A glutamate on one of the target's helices sat at the center of this site, hydrogen-bonded to the backbone of a loop in the starting nanobody. The target was a CopG-like ribbon-helix-helix domain-containing protein from Cyanobacteriota. Every structure and effect on binding described here is a prediction model's guess, presumably a reasonable one, and none was measured.

Target sequence: MHELDGRGGTIGETSNRLQGMSDSERISVVLPTQAKKELEKLCDLEKRSISNFVYLLIQEAIDRAKASGKLKSTDI

Starting nanobody (VHH): QVQLQESGGGTVQPGGSLKLSCSAAPEYYYNLNRMGWFRQAPGQEREFVAGIYMVTVITYYADSVKGRFTISRDNAMNAVYLQMNSVKAEDTAVYYCAASRESGSGGGPEAYDYWGQGTQVTVSS

Backbone model:
């Protein structure tokens, strides 16, 4: 299992989005086969690409961690 | 660049119901991390009402509206809704839709980047 990008794997799409962001990085995630199939179904139901879905899911997790105090949210 | 449009405001009797809507253009809607509603009565500061995370659909509410208001989203309409039930005179305010694209700090107005123009809700007998 080699990528989380569900947009059909075009380098152009990925590169274009990253070119618009001055401070971004990539991660890779290995999933069990069944989990990837279910992720694909969720993204279809939500009308989202895998990349968009996972990006926002991570952002939500960070927000909740800050709100609960697990992750420091400095005022400065 | 993200423009939020509210609708559904108006006058409602105490104990009644009203549904507010907030939409964004589809090219921006799917990039929003969370959306929510704030309200402001005359002479008061803008206060949080309800919020929703756009992917997990986790909702959260101010204590003053828990059990009476429900926030939901509708991806097909690129919108979130605030269902206001059992309204009270204290709910009279201008209601503002708000959204953010990235994780932010806190739950106050400073955590949201985009705002609608507001819609008036008046609870009167």
């Amino acid at each position: 299992m080699h990528e989380l990008d569900g947009r059909g794997g075009t380098i152009g799409e990925t590169s274009n989005r990253l070119q618009g962001m001055s401070d971004s990085e990539r991660i890779s995630v290995v999933l069990p086969t069944q989990a990837k199939k279910e992720l694909e179904k969720l993204c279809d139901l939500e009308k989202r690409s895998i990349s968009n879905f996972v990006y926002l899911l991570i952002q939500e997790a960070i927000d909740r961690a800050k709100a609960s105090g697990k992750l420091k949210s400095t005022d400065i | 660049q993200v423009q939020l449009q509210e609708s559904g405001g108006g006058t409602v009797q105490p104990g009644g119901s009203l549904k507010l809507s907030c939409s964004a253009a589809p090219e921006y809607y799917y990039n929003l991390n969370r959306m929510g509603w704030f309200r402001q009565a005359p002479g008061q500061e803008r206060e949080f009402v309800a919020g929703i995370y756009m992917v997990t659909v986790i909702t959260y509410y101010a204590d003053s509206v828990k059990g009476r208001f429900t926030i939901s989203r509708d991806n097909a309409m690129n919108a979130v809704y605030l269902q206001m039930n059992s309204v009270k005179a204290e709910d009279t305010a201008v209601y503002y839709c708000a959204a953010s694209r990235e994780s932010g700090s806190g739950g106050g107005p400073e955590a949201y980047d985009y705002w609608g123009q507001g819609t008036q809700v008046t609870v009167s007998s």

Residues are numbered sequentially along each chain, without an antibody numbering scheme. The central glutamate, target E60, met M54, V55 and T56 of the binder's CDR2. To one side, target D63 and R64 faced parts of CDR1 and CDR2, with CDR3 also reaching D63. To the other lay the target's hydrophobic F53, L56 and L57, then its charged E46, K47 and R48. Each mutant was made from, and compared with, the best design so far, called the reference.

The first replacement, Y to R at position 53 in CDR2, was predicted to be damaging. The tyrosine had rested against target E60, D63 and R64, whereas the arginine mutant could not be placed with confidence. Two acidic neighbors might seem to invite a positive charge, but the flat ring probably fitted this surface better, and target R64 may have repelled another arginine.

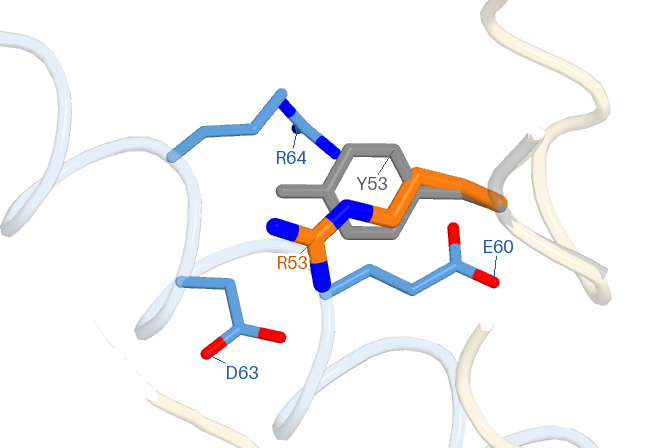
Y to R at position 53, laid onto the earlier pose near E60, D63 and R64, with the old side chain gray, the new one orange and target residues blue. Dashes in these pictures mark polar contacts in a single prediction; the text goes by what most predictions agree on, which may be fewer bonds.

With Y to N at position 53, the binder was much less likely to bind, by the model. No reliable pose emerged to show what succeeded the ring's contacts with target E60, D63 and R64. Asparagine can form hydrogen bonds, but it is short and presumably could not cover the same stretch of helix.

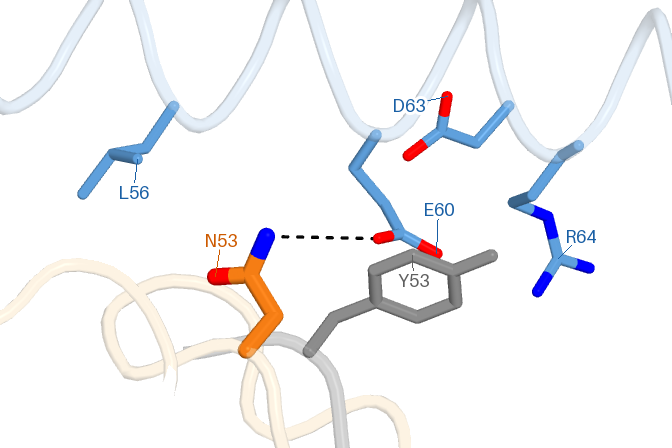
Y to N at position 53, with target L56, E60, D63 and R64.

Replacing R with E at position 34 in CDR1 was expected to reduce affinity. The arginine had formed a salt bridge with target D63, and the mutant's placement was uncertain. Reversing the charge likely turned an attraction into a repulsion between two carboxylates.

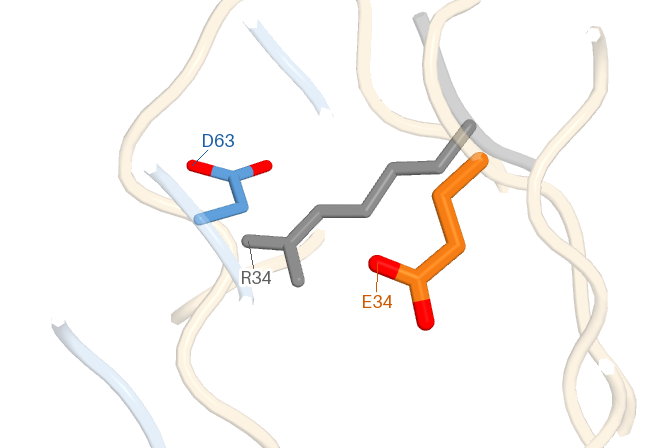
R to E at position 34, beside target D63.

In CDR3, E to G at position 102 was predicted to be beneficial. The glutamate had only grazed target Y55, Q59 and D63, and glycine stayed marginally in touch with the last two. Binder S103 lost a hydrogen bond to target Q59 and its contact with I62, so the contacts did not explain the gain. Removing a negative charge near target D63, or freeing the loop's backbone, may have helped. This mutant became the reference.

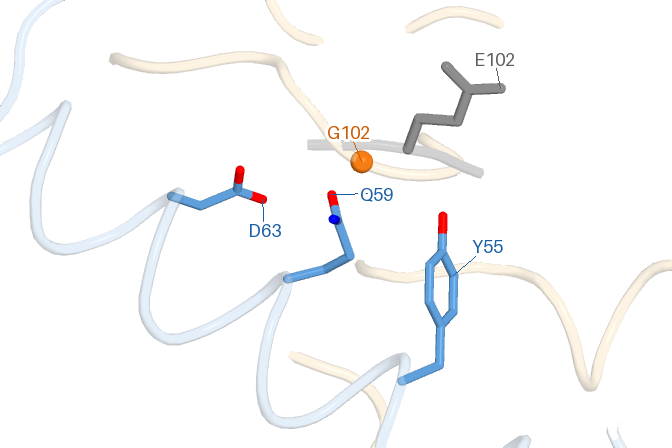
E to G at position 102, with target Y55, Q59 and D63.

On this new background, Y to N at position 53 was predicted to be strongly deleterious. Once more the ring's contacts with target E60, D63 and R64 gave way to a complex that could not be modelled reliably. The change in CDR3 had apparently done nothing to make the tyrosine dispensable.

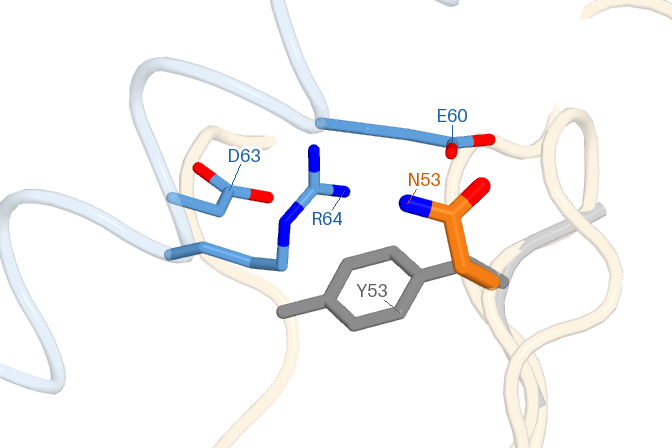
Y to N at position 53, laid onto the earlier pose beside target E60, D63 and R64.

Changing Y to F at position 30 in CDR1 was expected to enhance affinity. Both residues lay against target R48 and made backbone hydrogen bonds to R48 and N52, but phenylalanine also leaned on target K47. A close approach between the like charges of binder R73 and target R48 disappeared as well. Lysine and arginine carry their charges on long hydrocarbon stems, and a ring without a hydroxyl may have settled on those stems more easily. The replacement was carried forward.

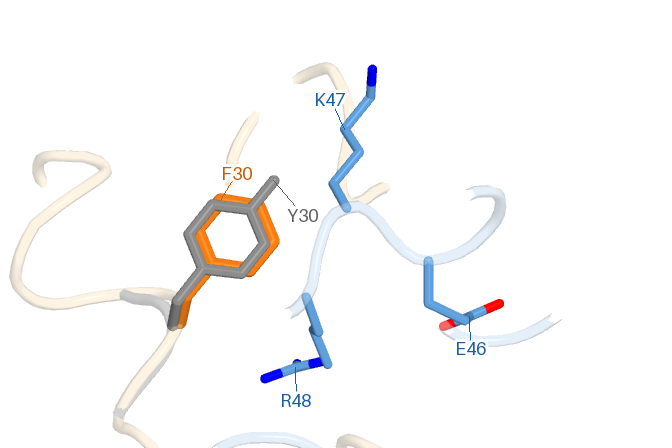
Y to F at position 30, with target E46, K47 and R48.

The mutant with F to D at position 30 was far less likely to bind, according to the model. Aspartate kept only the backbone hydrogen bond to target R48, giving up the one to N52 and the packing against K47 and R48. Binder N75 also lost its hydrogen bond to the backbone of target E46. Despite its two basic residues, this loop seemed to reward nonpolar surface more than an opposite charge.

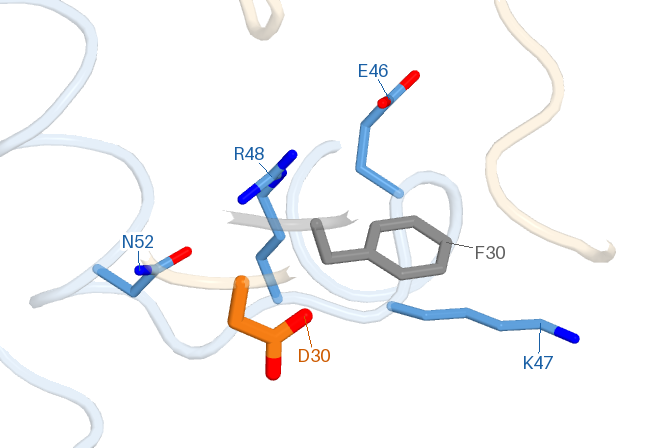
F to D at position 30, with target E46, K47, R48 and N52.

Further along CDR1, N to L at position 33 was predicted to be advantageous. Asparagine had offered a hydrogen bond to target D63, while leucine nestled against target L56, Q59, E60 and D63. That aspartate also found a new hydrogen-bond partner in binder Y53. The likely benefit was broader packing along the helix without leaving a polar group stranded. Leucine joined F30 and G102 in the reference.

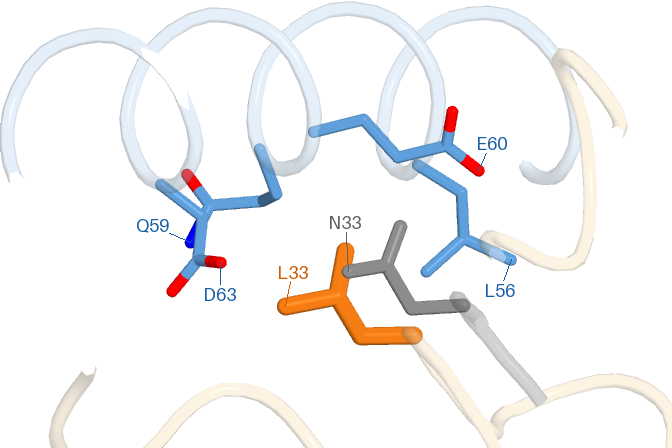
N to L at position 33, among target L56, Q59, E60 and D63.

The replacement of G with S at position 107 in CDR3 was predicted to be neutral. Neither residue made lasting contact with the target, so the added hydroxyl had no evident partner there. The reference kept its glycine.

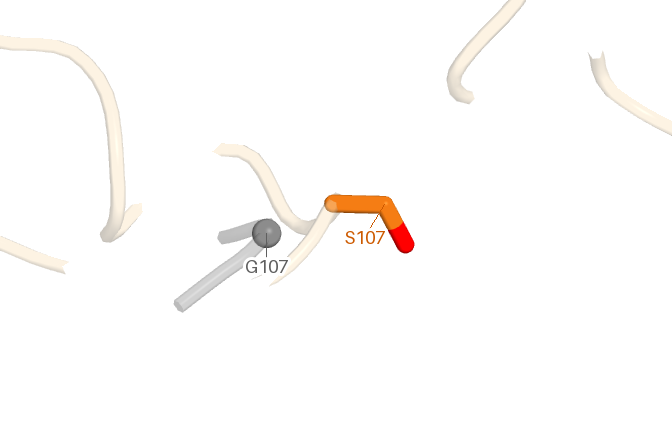
G to S at position 107, with no target residue close enough to draw.

Back in CDR2, V to F at position 55 was expected to reduce affinity sharply. Valine had fitted among target R48, F53, L56 and L57 while its backbone bonded to E60. With phenylalanine, the model found no trustworthy arrangement. The patch was largely hydrophobic, but it probably lacked room for a ring while the backbone stayed within reach of that glutamate.

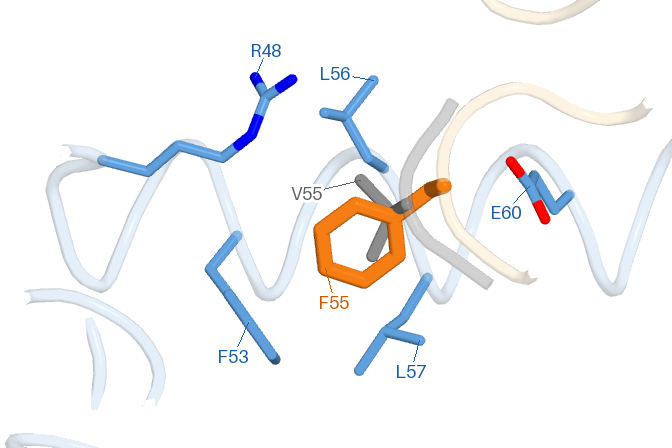
V to F at position 55, with target R48, F53, L56, L57 and E60.

Exchanging S for P at position 105 in CDR3 was predicted to be tolerated. Serine had brushed target S73, and proline made a similarly faint contact with target T74. Proline restricts the backbone, yet this edge of the interface seemed to accept it at no cost or gain. The reference was unchanged.

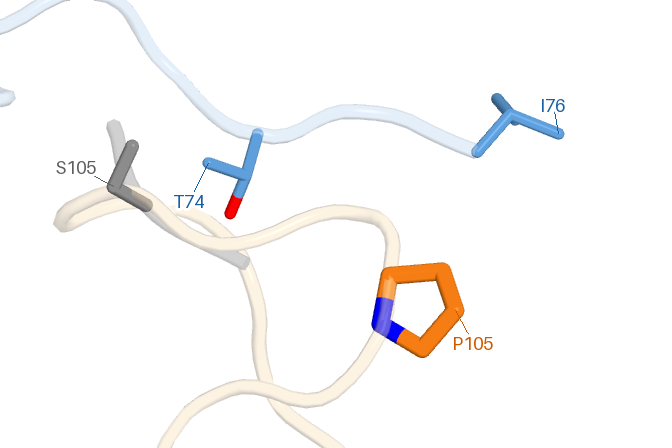
S to P at position 105, with the old binder laid onto the new pose near target T74 and I76.

For L to H at position 33, the predicted effect was severely damaging. Histidine still touched target Q59, E60 and D63 but no longer reached L56. Binder N31 gained a hydrogen bond to target N52, while binder N75 lost its bond to the backbone of target E46, and binder R73 again came close to target R48. Both asparagine and histidine lacked the contact with target L56, which suggested that this hydrophobic pairing was part of leucine's advantage.

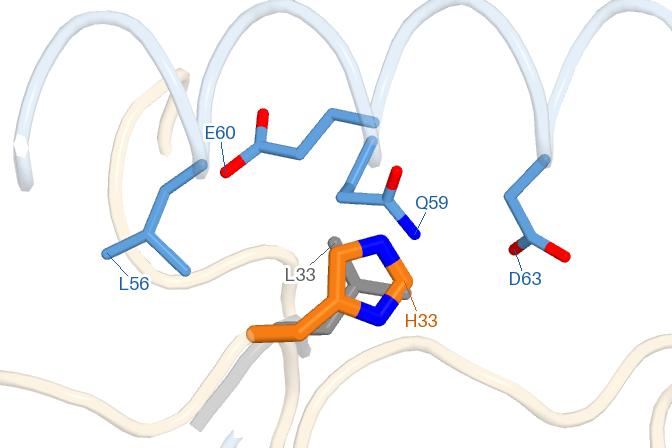
L to H at position 33, among target L56, Q59, E60 and D63.

The model made the mutant with T to I at position 56 in CDR2 much less likely to bind. Threonine had held target E60 through both its backbone and its hydroxyl. Isoleucine retained the backbone bond and the packing, and added contact with target L57, but had no hydroxyl to offer. Since both side chains are beta-branched, the lost hydrogen bond was the most plausible cause, and extra hydrophobic contact did not repay it.

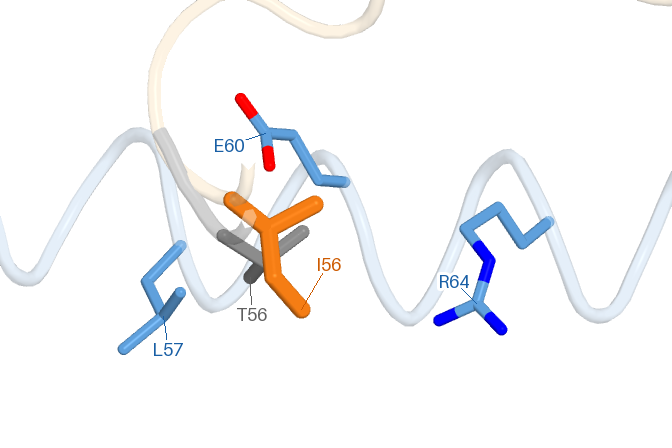
T to I at position 56, with target L57, E60 and R64.

At the far end of CDR2, Y to H at position 60 was expected to leave affinity about the same. Neither ring engaged the target steadily, which probably explained why the difference in size and polarity mattered little. Tyrosine stayed in the reference.

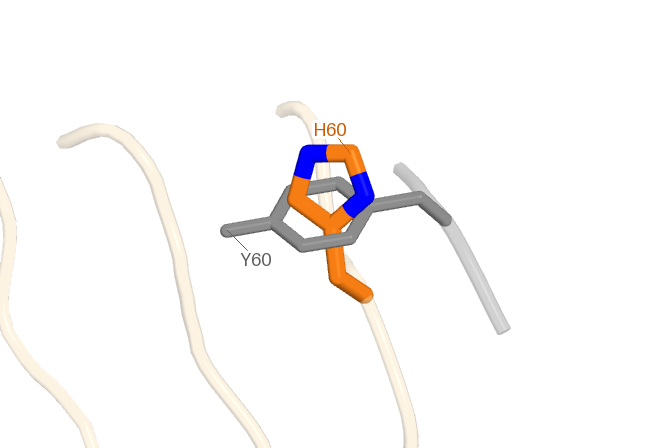
Y to H at position 60, with no target residue near enough to show.

Replacing S with Q at position 105 was predicted to be neutral. Where serine had only skimmed target S73, the longer glutamine hydrogen-bonded to it and lay against both it and target K66. These contacts brought no clear advantage, perhaps because an exposed polar bond largely substitutes for one with water. The replacement was not kept.

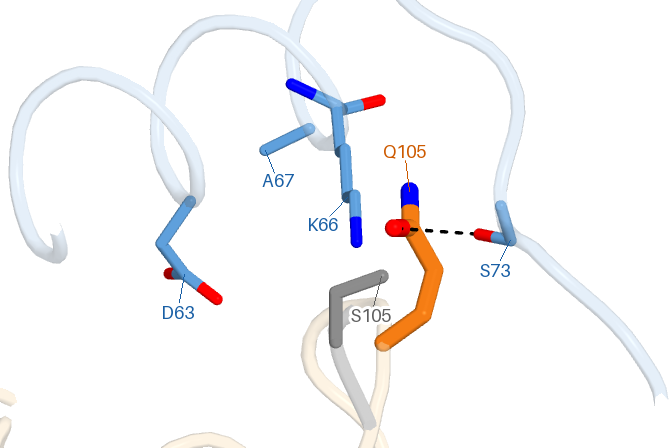
S to Q at position 105, with target D63, K66, A67 and S73.

Also in CDR3, R to Q at position 101 was predicted to be tolerated. Neither side chain had a stable contact with the target. Binder S105 gained a hydrogen bond to target S73, but as in the previous mutant, a bond at that edge appeared to count for little, and the reference stood.

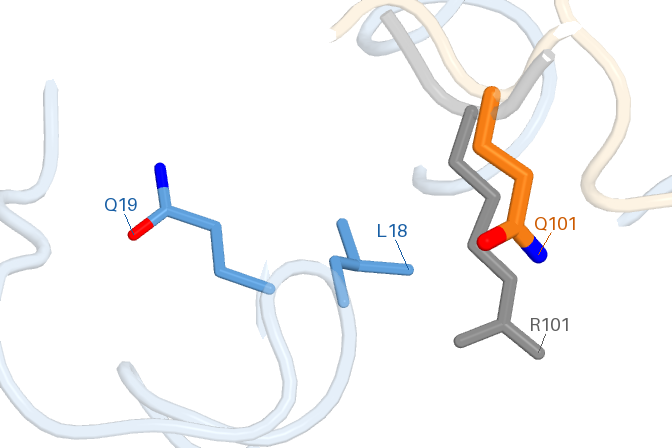
R to Q at position 101, with target L18 and Q19.

With R to S at position 101, the binder was about as likely to bind as the reference, by the model. Serine, like arginine, stayed out of steady contact. Together with the glutamine mutant, this suggested that neither charge nor length mattered much here. Arginine was retained.

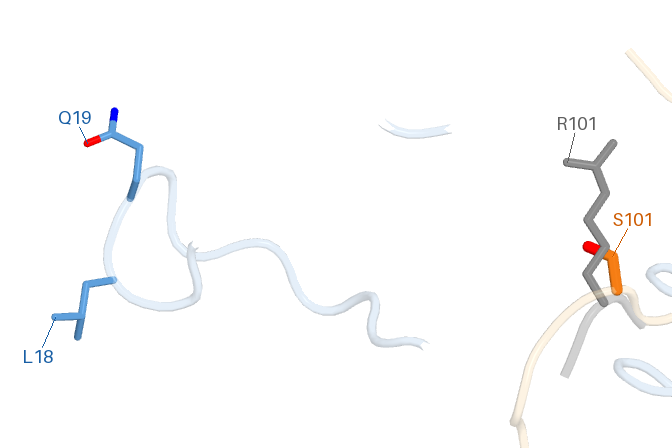
R to S at position 101, with target L18 and Q19.

The change from V to L at position 55 was predicted to be deleterious. Leucine touched the same target residues, R48, F53, L56 and L57, and kept its backbone bond to E60. However, neighboring binder M54 lost its own backbone bond to that glutamate, although binder N31 gained a bond to target N52. One extra carbon and a different branch point may have nudged the loop outward, a milder form of the crowding inferred for phenylalanine.

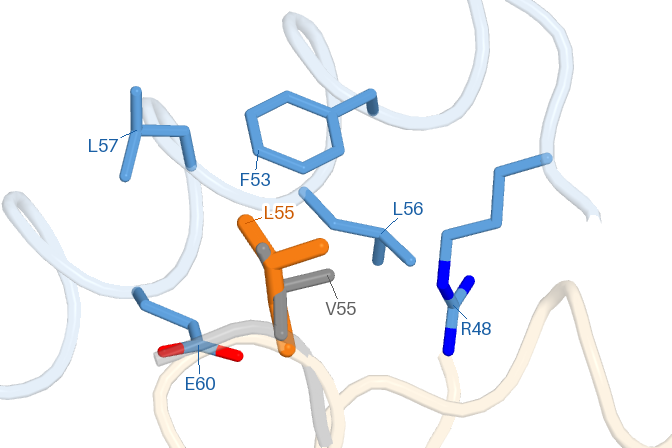
V to L at position 55, with target R48, F53, L56, L57 and E60.

Replacing F with W at position 30 was expected to reduce affinity. Tryptophan preserved the contacts with target K47, R48 and N52 and extended to E46. Binder N31 gained a hydrogen bond to target N52, but binder N75 lost its bond to the backbone of target E46. The larger ring may have disturbed this framework contact, so touching more of the target was not enough.

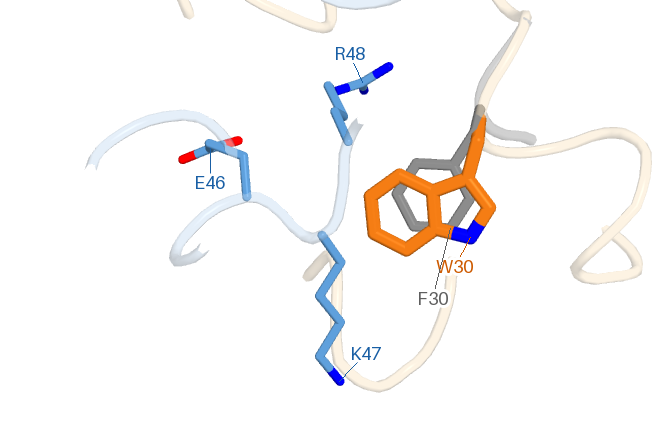
F to W at position 30, with target E46, K47 and R48.

The best design overall therefore carried three replacements: Y to F at position 30, N to L at position 33 and E to G at position 102. By the model it was far more likely to bind than the starting nanobody, and its interface was predicted with confidence.

Final nanobody: QVQLQESGGGTVQPGGSLKLSCSAAPEYYFNLLRMGWFRQAPGQEREFVAGIYMVTVITYYADSVKGRFTISRDNAMNAVYLQMNSVKAEDTAVYYCAASRGSGSGGGPEAYDYWGQGTQVTVSS

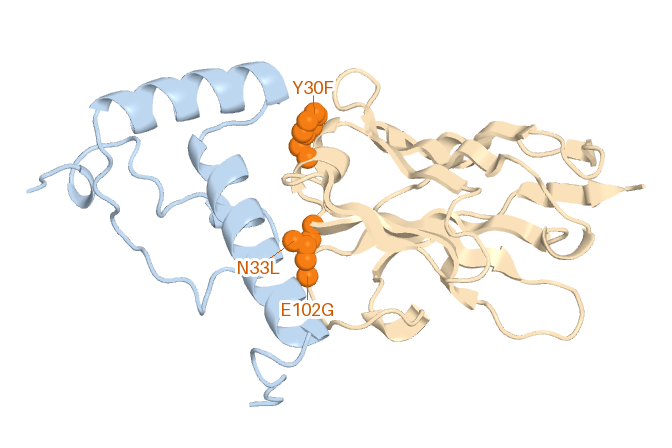
The whole final complex, with the target pale blue, the binder pale orange and the side chains that differ from the start as orange spheres.

The predictions favored a binder that gripped target E60 with the backbone of positions 54 to 56 and the hydroxyl of T56, while a small, branched V55 filled the patch formed by target R48, F53, L56 and L57. Along the helix, they preferred a hydrophobic leucine at position 33 reaching target L56, a tyrosine at 53 spanning target E60, D63 and R64, and an arginine at 34 paired with target D63. At the target's K47 and R48, they favored a plain phenyl ring at position 30, with framework R73 and N75 holding target E46 nearby. In CDR3, glycine was preferred to glutamate at 102, while the replacements tried at 101, 105 and 107 made little difference. The changes to avoid, by these predictions, were extra bulk at 30 or 55, loss of the ring at 53 or the hydroxyl at 56, polar residues at 33, and negative charge at 30, 34 or 102.